Engineer: The surface our binder covers is on a thioredoxin from Leptolinea, running from the tryptophan beside its active site across neighbouring loops and a short helix.

Target sequence: MSNVQFLQSADYAKKVEKSTRPVILDFGAEWCSPCKRLSPILENLAAEWTGKVDVFSVDADSSSDLVMRYGVMSLPTLVLIKSGKEVTRVVGLQNKEKLIAHFTPHL

Starting binder: NFYLFIYLLFKLIDKFFKKFMKKYMKKFKKLLKAIKKLEKKNPKKVKKLEEKLEKEKKLLKPLLKFFFKFQQFMQEFLELLP

Predicted structure:
């Protein structure tokens, strides 16, 4: 069972904008090699953060509106959103320890 | 040397492309803000802005895909250089 589900653009308002929990959006694409390397790392983190942080994948090819909304300029990019507003982001492939260190102060 | 020239060329193209895409994304964000601000106050103007937003989205979608694929190609190519 995956702890990181794909976010459909139609679900953005309910699952992200109006969410009461922190949300991490993982912007990536099927053809993006570093995105595929990040995926298992993020799945592991999402499992550890069950109930505390909702983590979704965003397909940059099908959700160009979200890419433009958040000004995503490279893949992968992880965006942390709290109360419908971006609080921080991580650009590029990073190991688990760096992701924990970056996001934990904002959770 | 030739490899350094190619590296610098890719960096220049990437810098130019990023600047171009940032300008378009900023325009797109402004349209989103305008639509949200007028959402219930002026339905006809909102409809016109939504049509403009959709037109911009259709123009930008292939550019975004190309932009991200170019960045990945550049990175993979540079990893092959000594």
């Amino acid at each position: 069972m995956s702890n990181v589900q794909f976010l459909q653009s139609a679900d953005y308002a309910k699952k992200v904008e109006k969410s009461t929990r922190p949300v991490i959006l993982d912007f990536g694409a099927e053809w993006c090699s570093p995105c595929k390397r990040l995926s298992p790392i993020l799945e592991n983190l999402a499992a550890e953060w069950t109930g505390k942080v909702d983590v979704f994948s965003v397909d940059a090819d099908s959700s160009s509106d979200l890419v433009m909304r958040y000004g995503v300029m490279s893949l992968p990019t992880l965006v942390l959103i709290k109360s419908g507003k971006e609080v921080t982001r991580v650009v590029g492939l990073q190991n688990k320890e760096k992701l924990i260190a970056h996001f934990t102060p904002h959770l | 040397n030739f490899y350094l020239f190619i590296y610098l060329l890719f960096k220049l193209i990437d810098k130019f492309f990023k600047k171009f895409m940032k300008k378009y994304m900023k325009k797109f964000k402004k349209l989103l803000k305008a639509i949200k601000k007028l959402e219930k106050k002026n339905p006809k103007k909102v409809k016109k802005l939504e049509e403009k937003l959709e037109k911009e989205k259709k123009l930008l979608k292939p550019l975004l895909k190309f932009f991200f694929k170019f960045q990945q190609f550049m990175q993979e190519f540079l990893e092959l250089l000594p």

Analyst: Binder helix 2 lays Leu64 and Phe68 on a nonpolar patch including target Trp31, Val67 and Met68, while helix 1 covers target Met68 and Met73. All structures and binding outcomes here are computed estimates, and none has been measured.

Engineer: The starting binder is our baseline. If Phe28Trp/Leu32Lys were built, would it bind better?

Analyst: Probably not; they are predicted to be even. Trp28 rests on target Asp65 and Met68 as phenylalanine does, while Lys32 gives up leucine's contact with target Arg69. Salt bridges appear elsewhere without a net benefit, so the baseline stays.

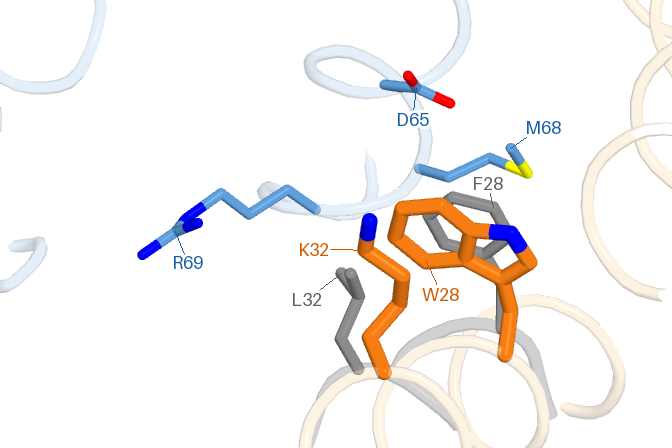
Phe28Trp/Leu32Lys near target Asp65, Met68 and Arg69, with old side chains gray, new ones orange and target residues blue. Dashes in these pictures mark polar contacts in a single prediction; the discussion ignores those that don't recur across predictions.

Engineer: Does Lys36Ile/Phe67Met/Gln71Leu disrupt association?

Analyst: Yes, in the prediction. Met67 still meets target Met73, but Ile36 loses the salt bridge to target Glu17. Leu71 shifts to target Trp31 and cannot make glutamine's hydrogen bond to the target Met73 backbone. Either polar loss could matter.

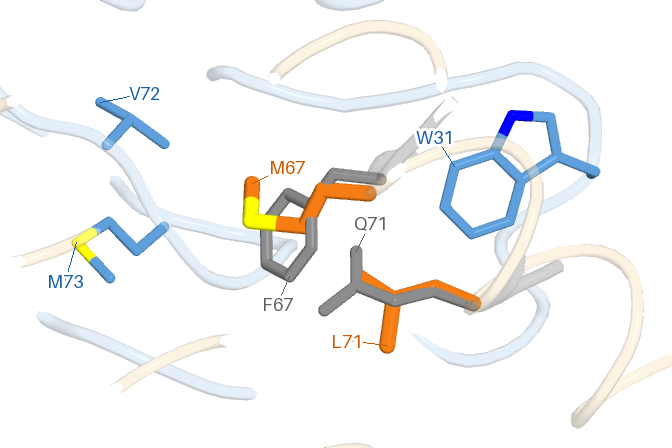
Gln71Leu and Phe67Met near target Trp31, Val72 and Met73, with the old binder laid onto the new pose.

Engineer: Would Leu64Glu/Phe68Thr make the binder better?

Analyst: Probably not; it looks far worse, and no reliable bound arrangement emerges. Leu64 normally covers target Val67 and Met68, and Phe68 nestles among target Trp31, Val72 and Leu75. A charge and a small polar group presumably suit this greasy patch poorly.

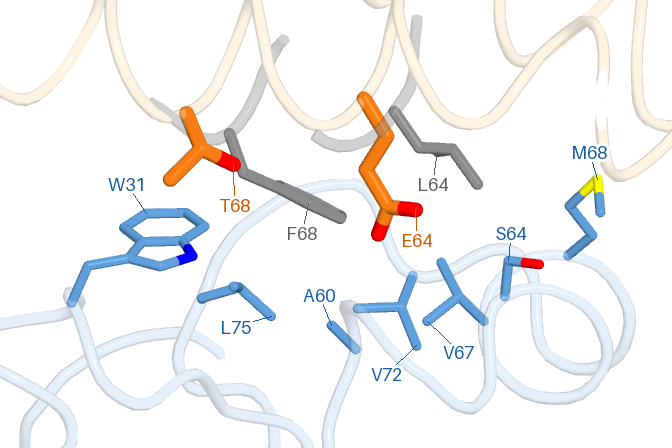
Leu64Glu/Phe68Thr laid onto the earlier pose, near target Trp31, Val67, Met68 and Leu75.

Engineer: Does Met21Gly/Gln72Met hurt binding?

Analyst: Yes, it is predicted to. Met72 settles against target Cys32 and Pro34, which glutamine only grazes, but Gly21 gives up most of the contact with target Met73. Glycine may also loosen helix 1.

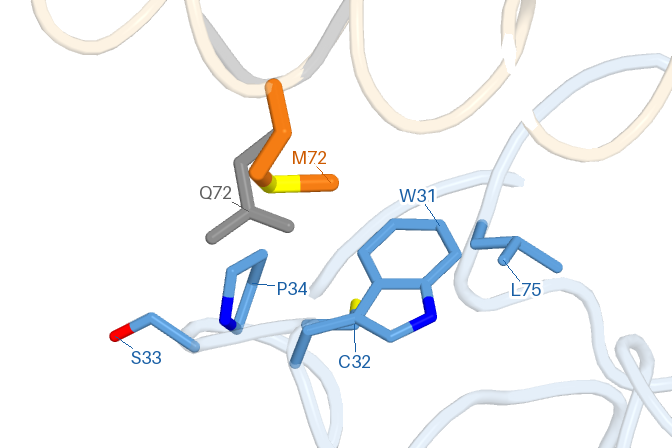
Gln72Met near target Trp31, Cys32 and Pro34.

Engineer: Does Leu64Asn/Lys69Pro lose or gain affinity?

Analyst: It loses predicted affinity. Asn64 hydrogen-bonds to the target Ala60 backbone but abandons target Val67 and Met68. Pro69 still touches target Trp31, though proline tends to distort helices, so both substitutions are suspects.

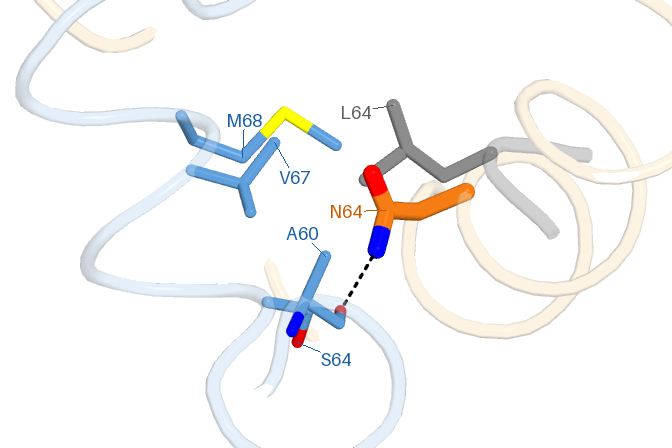
Leu64Asn near target Ala60, Ser64, Val67 and Met68.

Engineer: Would Leu64Ile/Gln72Thr beat the baseline?

Analyst: Probably not; the predictions are about level. Ile64 leaves target Ser64 but preserves the nonpolar contact with target Val67 and Met68, which may be why it is tolerated here. Thr72 leans on target Trp31. We keep the baseline.

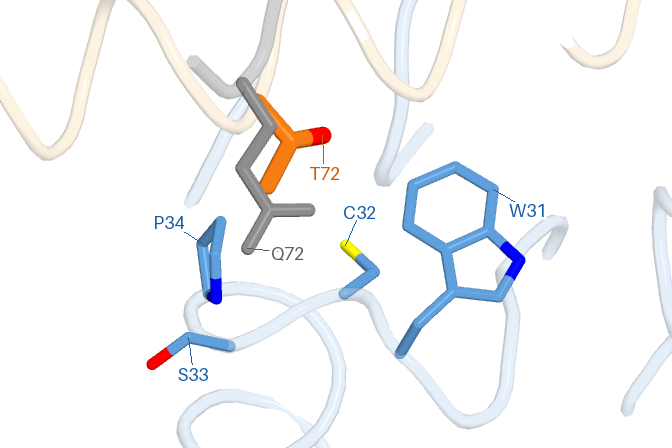
Gln72Thr near target Trp31, Cys32 and Ser33.

Engineer: Does Lys57Asp/Leu60Met disrupt association?

Analyst: No, predicted association is much stronger, and this becomes the baseline. Asp57 keeps lysine's contacts and adds hydrogen bonds to target Ser64 and the target Asp65 backbone. Binder Lys61 now bonds to target Ser64 and the target Ser62 backbone, while Met60 covers target Met68 as leucine does. The network plausibly outweighs having Asp57 near the like charge of target Asp65, though neither substitution is tested alone.

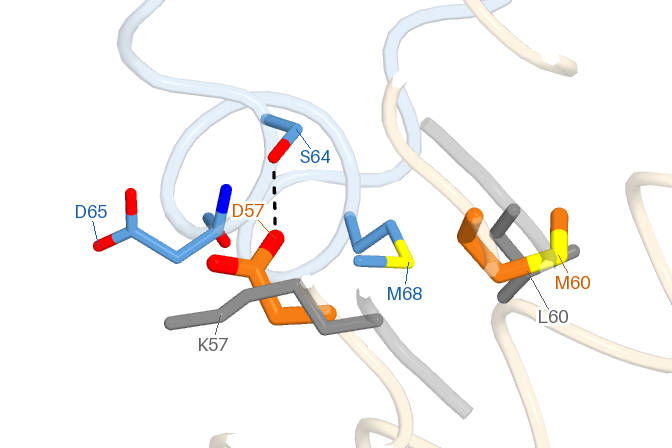
Lys57Asp/Leu60Met near target Ser64, Asp65 and Met68.

Engineer: Would Met25Thr/Gln71Met improve on that?

Analyst: Probably not; it looks much worse. Met25 spans target Met68, Gly71 and Met73, and the shorter threonine misses Met73. Met71 loses the backbone hydrogen bond to that same target residue and finds no lasting replacement. Both helices seem to loosen their hold on this loop.

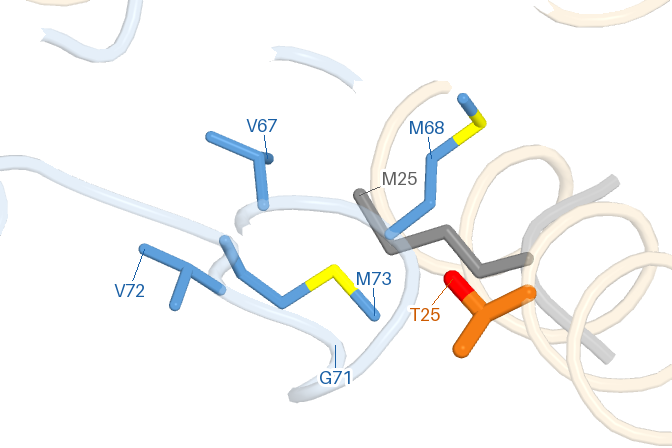
Met25Thr near target Met68, Gly71 and Met73.

Engineer: Does Phe28Asn/Lys36Tyr hurt binding?

Analyst: Yes, badly, according to the prediction. Asn28 retains target Met68 but leaves target Asp65, and binder Leu32 slips off target Arg69. Tyr36 makes no lasting contact, but Lys36 only brushes target Glu17 in this baseline, so I suspect the missing ring more.

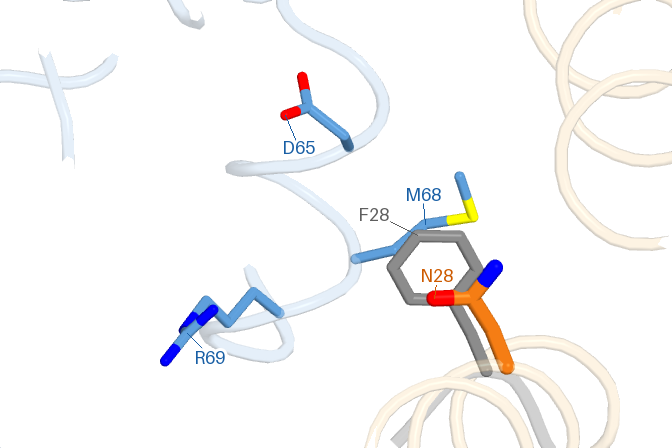
Phe28Asn near target Asp65, Met68 and Arg69.

Engineer: Is affinity lost or gained with Met25Asn/Lys61Leu?

Analyst: A large loss is predicted. Asn25 reaches only target Met68, dropping Gly71 and Met73. Leu61 still touches target Ser64 but has no amine to bond with the target's serines. Side-chain reach and hydrogen bonding probably both count.

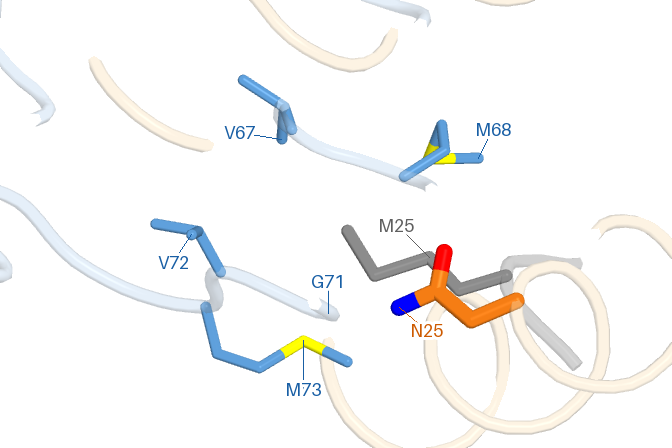
Met25Asn near target Met68, Gly71 and Met73.

Engineer: If we built Met60Leu/Lys61Glu/Phe68Tyr, would it outdo the baseline?

Analyst: Probably not; it should fall far short, with no dependable placement on the target. Leu60 restores the starting residue over target Met68. Glu61 replaces a hydrogen-bond donor with a negative charge near the target's aspartates, and Tyr68 brings a hydroxyl to the nonpolar pocket. I cannot separate their effects.

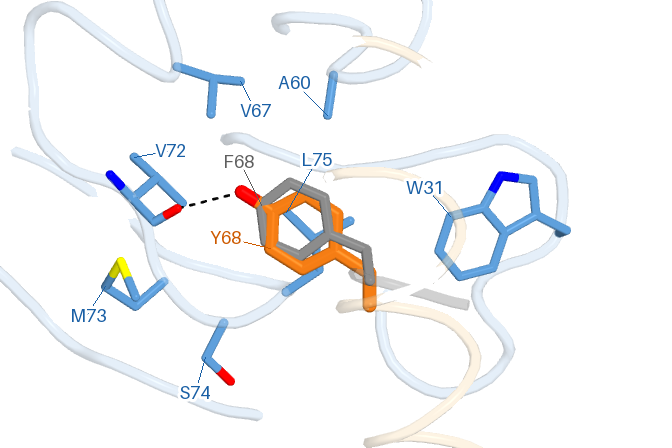
Phe68Tyr near target Trp31, Val67, Val72 and Leu75.

Engineer: Does Met21Gln/Lys22Ser/Phe68Tyr disrupt association?

Analyst: Yes, severely in the model, which again cannot place the binder convincingly. Met21 and Lys22 both lie against target Met73 in the baseline, so changing them may contribute. But Tyr68 is common to this round and the previous one, suggesting that its hydroxyl fits poorly.

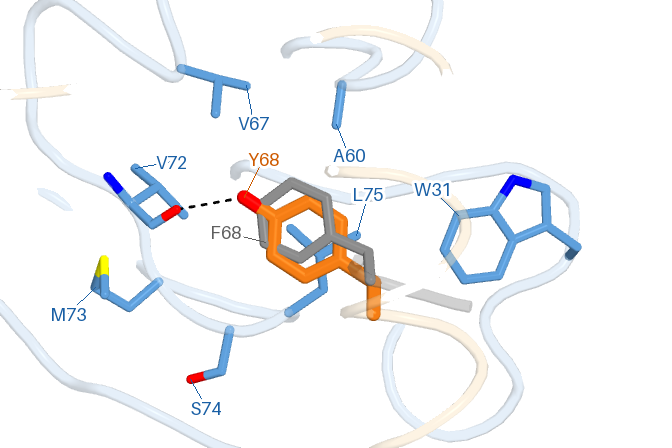
Phe68Tyr amid target Trp31, Ala60, Met73 and Leu75.

Engineer: Would Leu64Ile/Lys65Met make a better binder?

Analyst: Probably not; it looks worse. Ile64 now touches only target Met68, and binder Asp57 and Lys61 lose backbone hydrogen bonds. Met65 stays against target Asp61 but lacks the complementary charge. Since isoleucine is tolerated earlier, Met65 or the changed surroundings may be responsible.

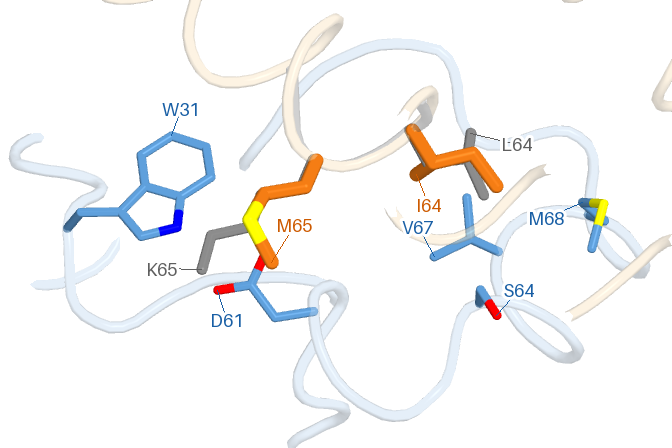
Leu64Ile/Lys65Met near target Asp61, Val67 and Met68.

Engineer: Does Leu53Ala/Gln72Asn/Gln75Phe hurt binding?

Analyst: No, it is predicted to help, and all three carry forward. Asn72 adds hydrogen bonds to the backbone of target Trp31 and Ser33. Phe75 lies across target Ser33, Pro34 and Arg37, where glutamine has no stable contact. Binder Glu76 also bonds to target Ser33, and binder Glu79 pairs with target Arg37. Position 53 stays off the target, so the extended interface is the likelier cause.

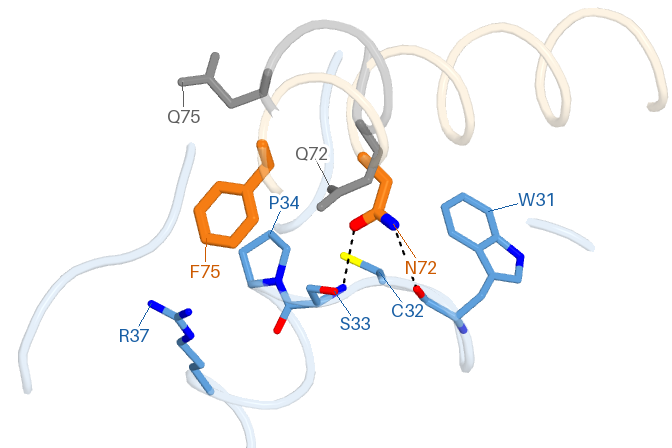
Gln72Asn and Gln75Phe near target Trp31, Ser33, Pro34 and Arg37.

Engineer: Does Lys29Glu/Glu79Gln lose or gain affinity?

Analyst: Predicted affinity drops. Neutral Gln79 forfeits the salt bridge to target Arg37, and binder Phe75 loses that arginine too. Glu29 gives up lysine's faint contact around target Arg69. The broken charge pair seems the simpler explanation.

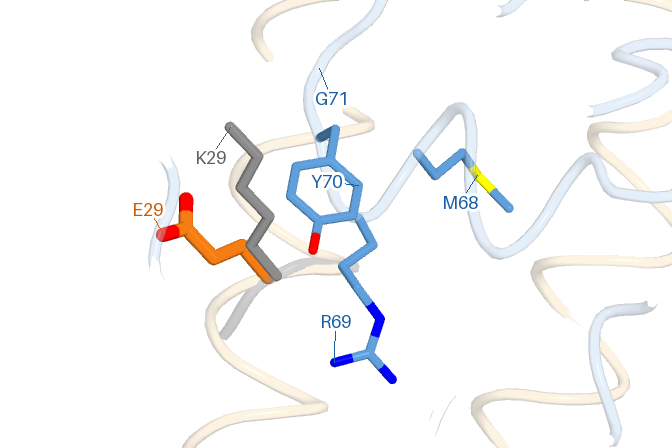
Lys29Glu near target Met68, Arg69 and Tyr70.

Engineer: Would Lys65Leu/Phe75His bind better than the baseline?

Analyst: Probably not; it is expected to fall short. Leu65 keeps touching target Asp61, without a positive charge. His75 fails to hold target Ser33, Pro34 and Arg37, perhaps because its ring is smaller and more polar.

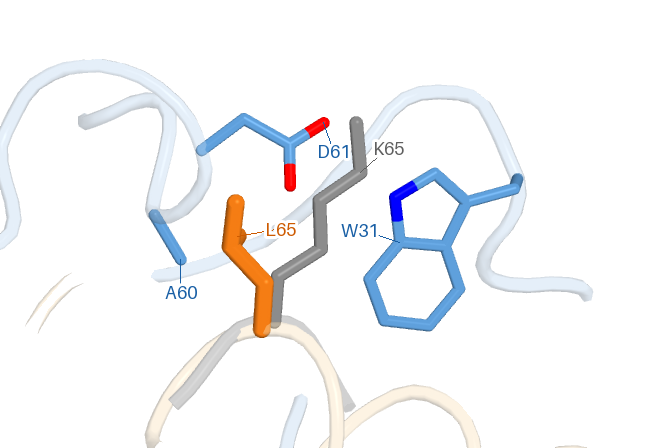
Lys65Leu near target Trp31, Ala60 and Asp61.

Engineer: Does Asn72Lys/Phe75Leu disrupt association?

Analyst: Yes, the predicted disruption is large. Lys72 touches target Trp31 without asparagine's backbone hydrogen bonds, and Leu75 comes away from the surface around target Pro34. Being nonpolar is apparently not enough at binder position 75.

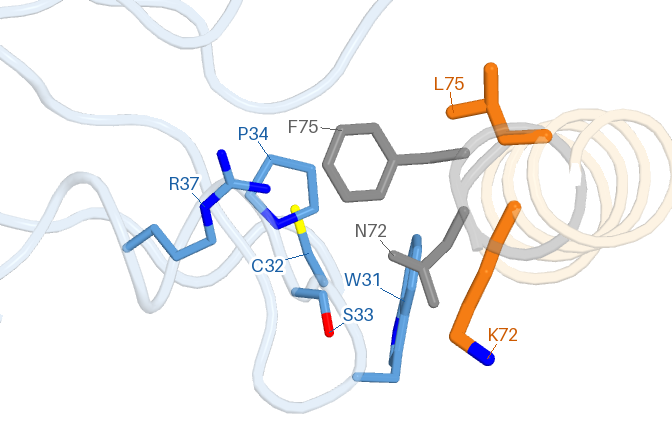
Asn72Lys/Phe75Leu near target Trp31, Ser33, Pro34 and Arg37.

Engineer: Would Leu32Phe/Lys65Asn/Lys69Phe be an improvement?

Analyst: Probably not; it looks far worse. The new residues keep their respective partners, target Arg69, Asp61 and Trp31, so their own contacts explain little. Binder Lys61 does lose its hydrogen bonds to the target's serines, which could reflect a shift of helix 2.

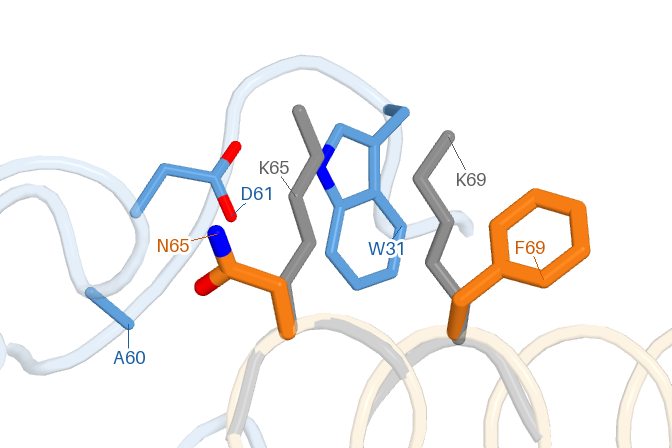
Lys65Asn and Lys69Phe near target Trp31, Ala60 and Asp61.

Engineer: Does Tyr24Lys/Lys29Gln hurt binding?

Analyst: No, the prediction improves, and we keep both. Gln29 turns a glancing contact into packing against target Arg69 and hydrogen bonds to the backbone of target Met68 and Arg69. Lys24 drops tyrosine's slight touch on target Met68, and binder Met21 leaves target Met73, so the new amide is the likelier contributor.

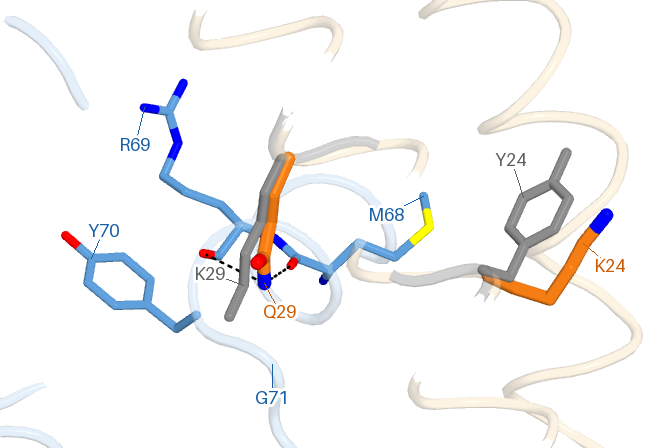
Tyr24Lys/Lys29Gln near target Met68, Arg69 and Gly71.

Engineer: Which design comes out best overall?

Analyst: That one, carrying Tyr24Lys/Lys29Gln/Leu53Ala/Lys57Asp/Leu60Met/Gln72Asn/Gln75Phe. It is predicted to bind far better than the start, with a confidently modelled interface.

Final binder: NFYLFIYLLFKLIDKFFKKFMKKKMKKFQKLLKAIKKLEKKNPKKVKKLEEKAEKEDKLMKPLLKFFFKFQNFMFEFLELLP

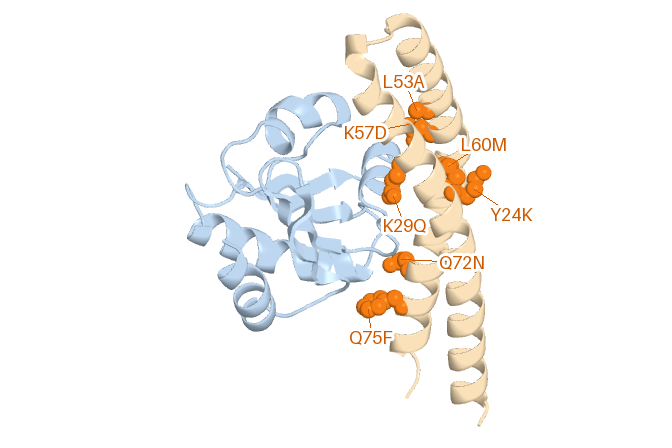
The whole final complex, with the target pale blue, the binder pale orange and side chains that differ from the start as orange spheres.

Engineer: So what does this target want from a binder?

Analyst: The predictions favor a nonpolar centre: binder Phe68 in the pocket beside target Trp31, Leu64 over target Val67 and Met68, a long Met25 reaching target Met73, and an aromatic residue at binder position 28. Binder Phe75 extends the coverage to target Pro34.

Around that, they favor polar groups with specific partners. The binder amides Gln29, Gln71 and Asn72 bond to target backbone, binder Asp57 and Lys61 engage target Ser64, and binder Glu79 pairs with target Arg37. Lysine also seems worth keeping at binder position 65, beside target Asp61.

On the binder, they argue against polar residues at position 64, a hydroxyl at 68, short side chains at 25, histidine or leucine at 75, and trading hydrogen bonds for hydrophobic bulk. Since the substitutions all come in groups, each preference remains an inference.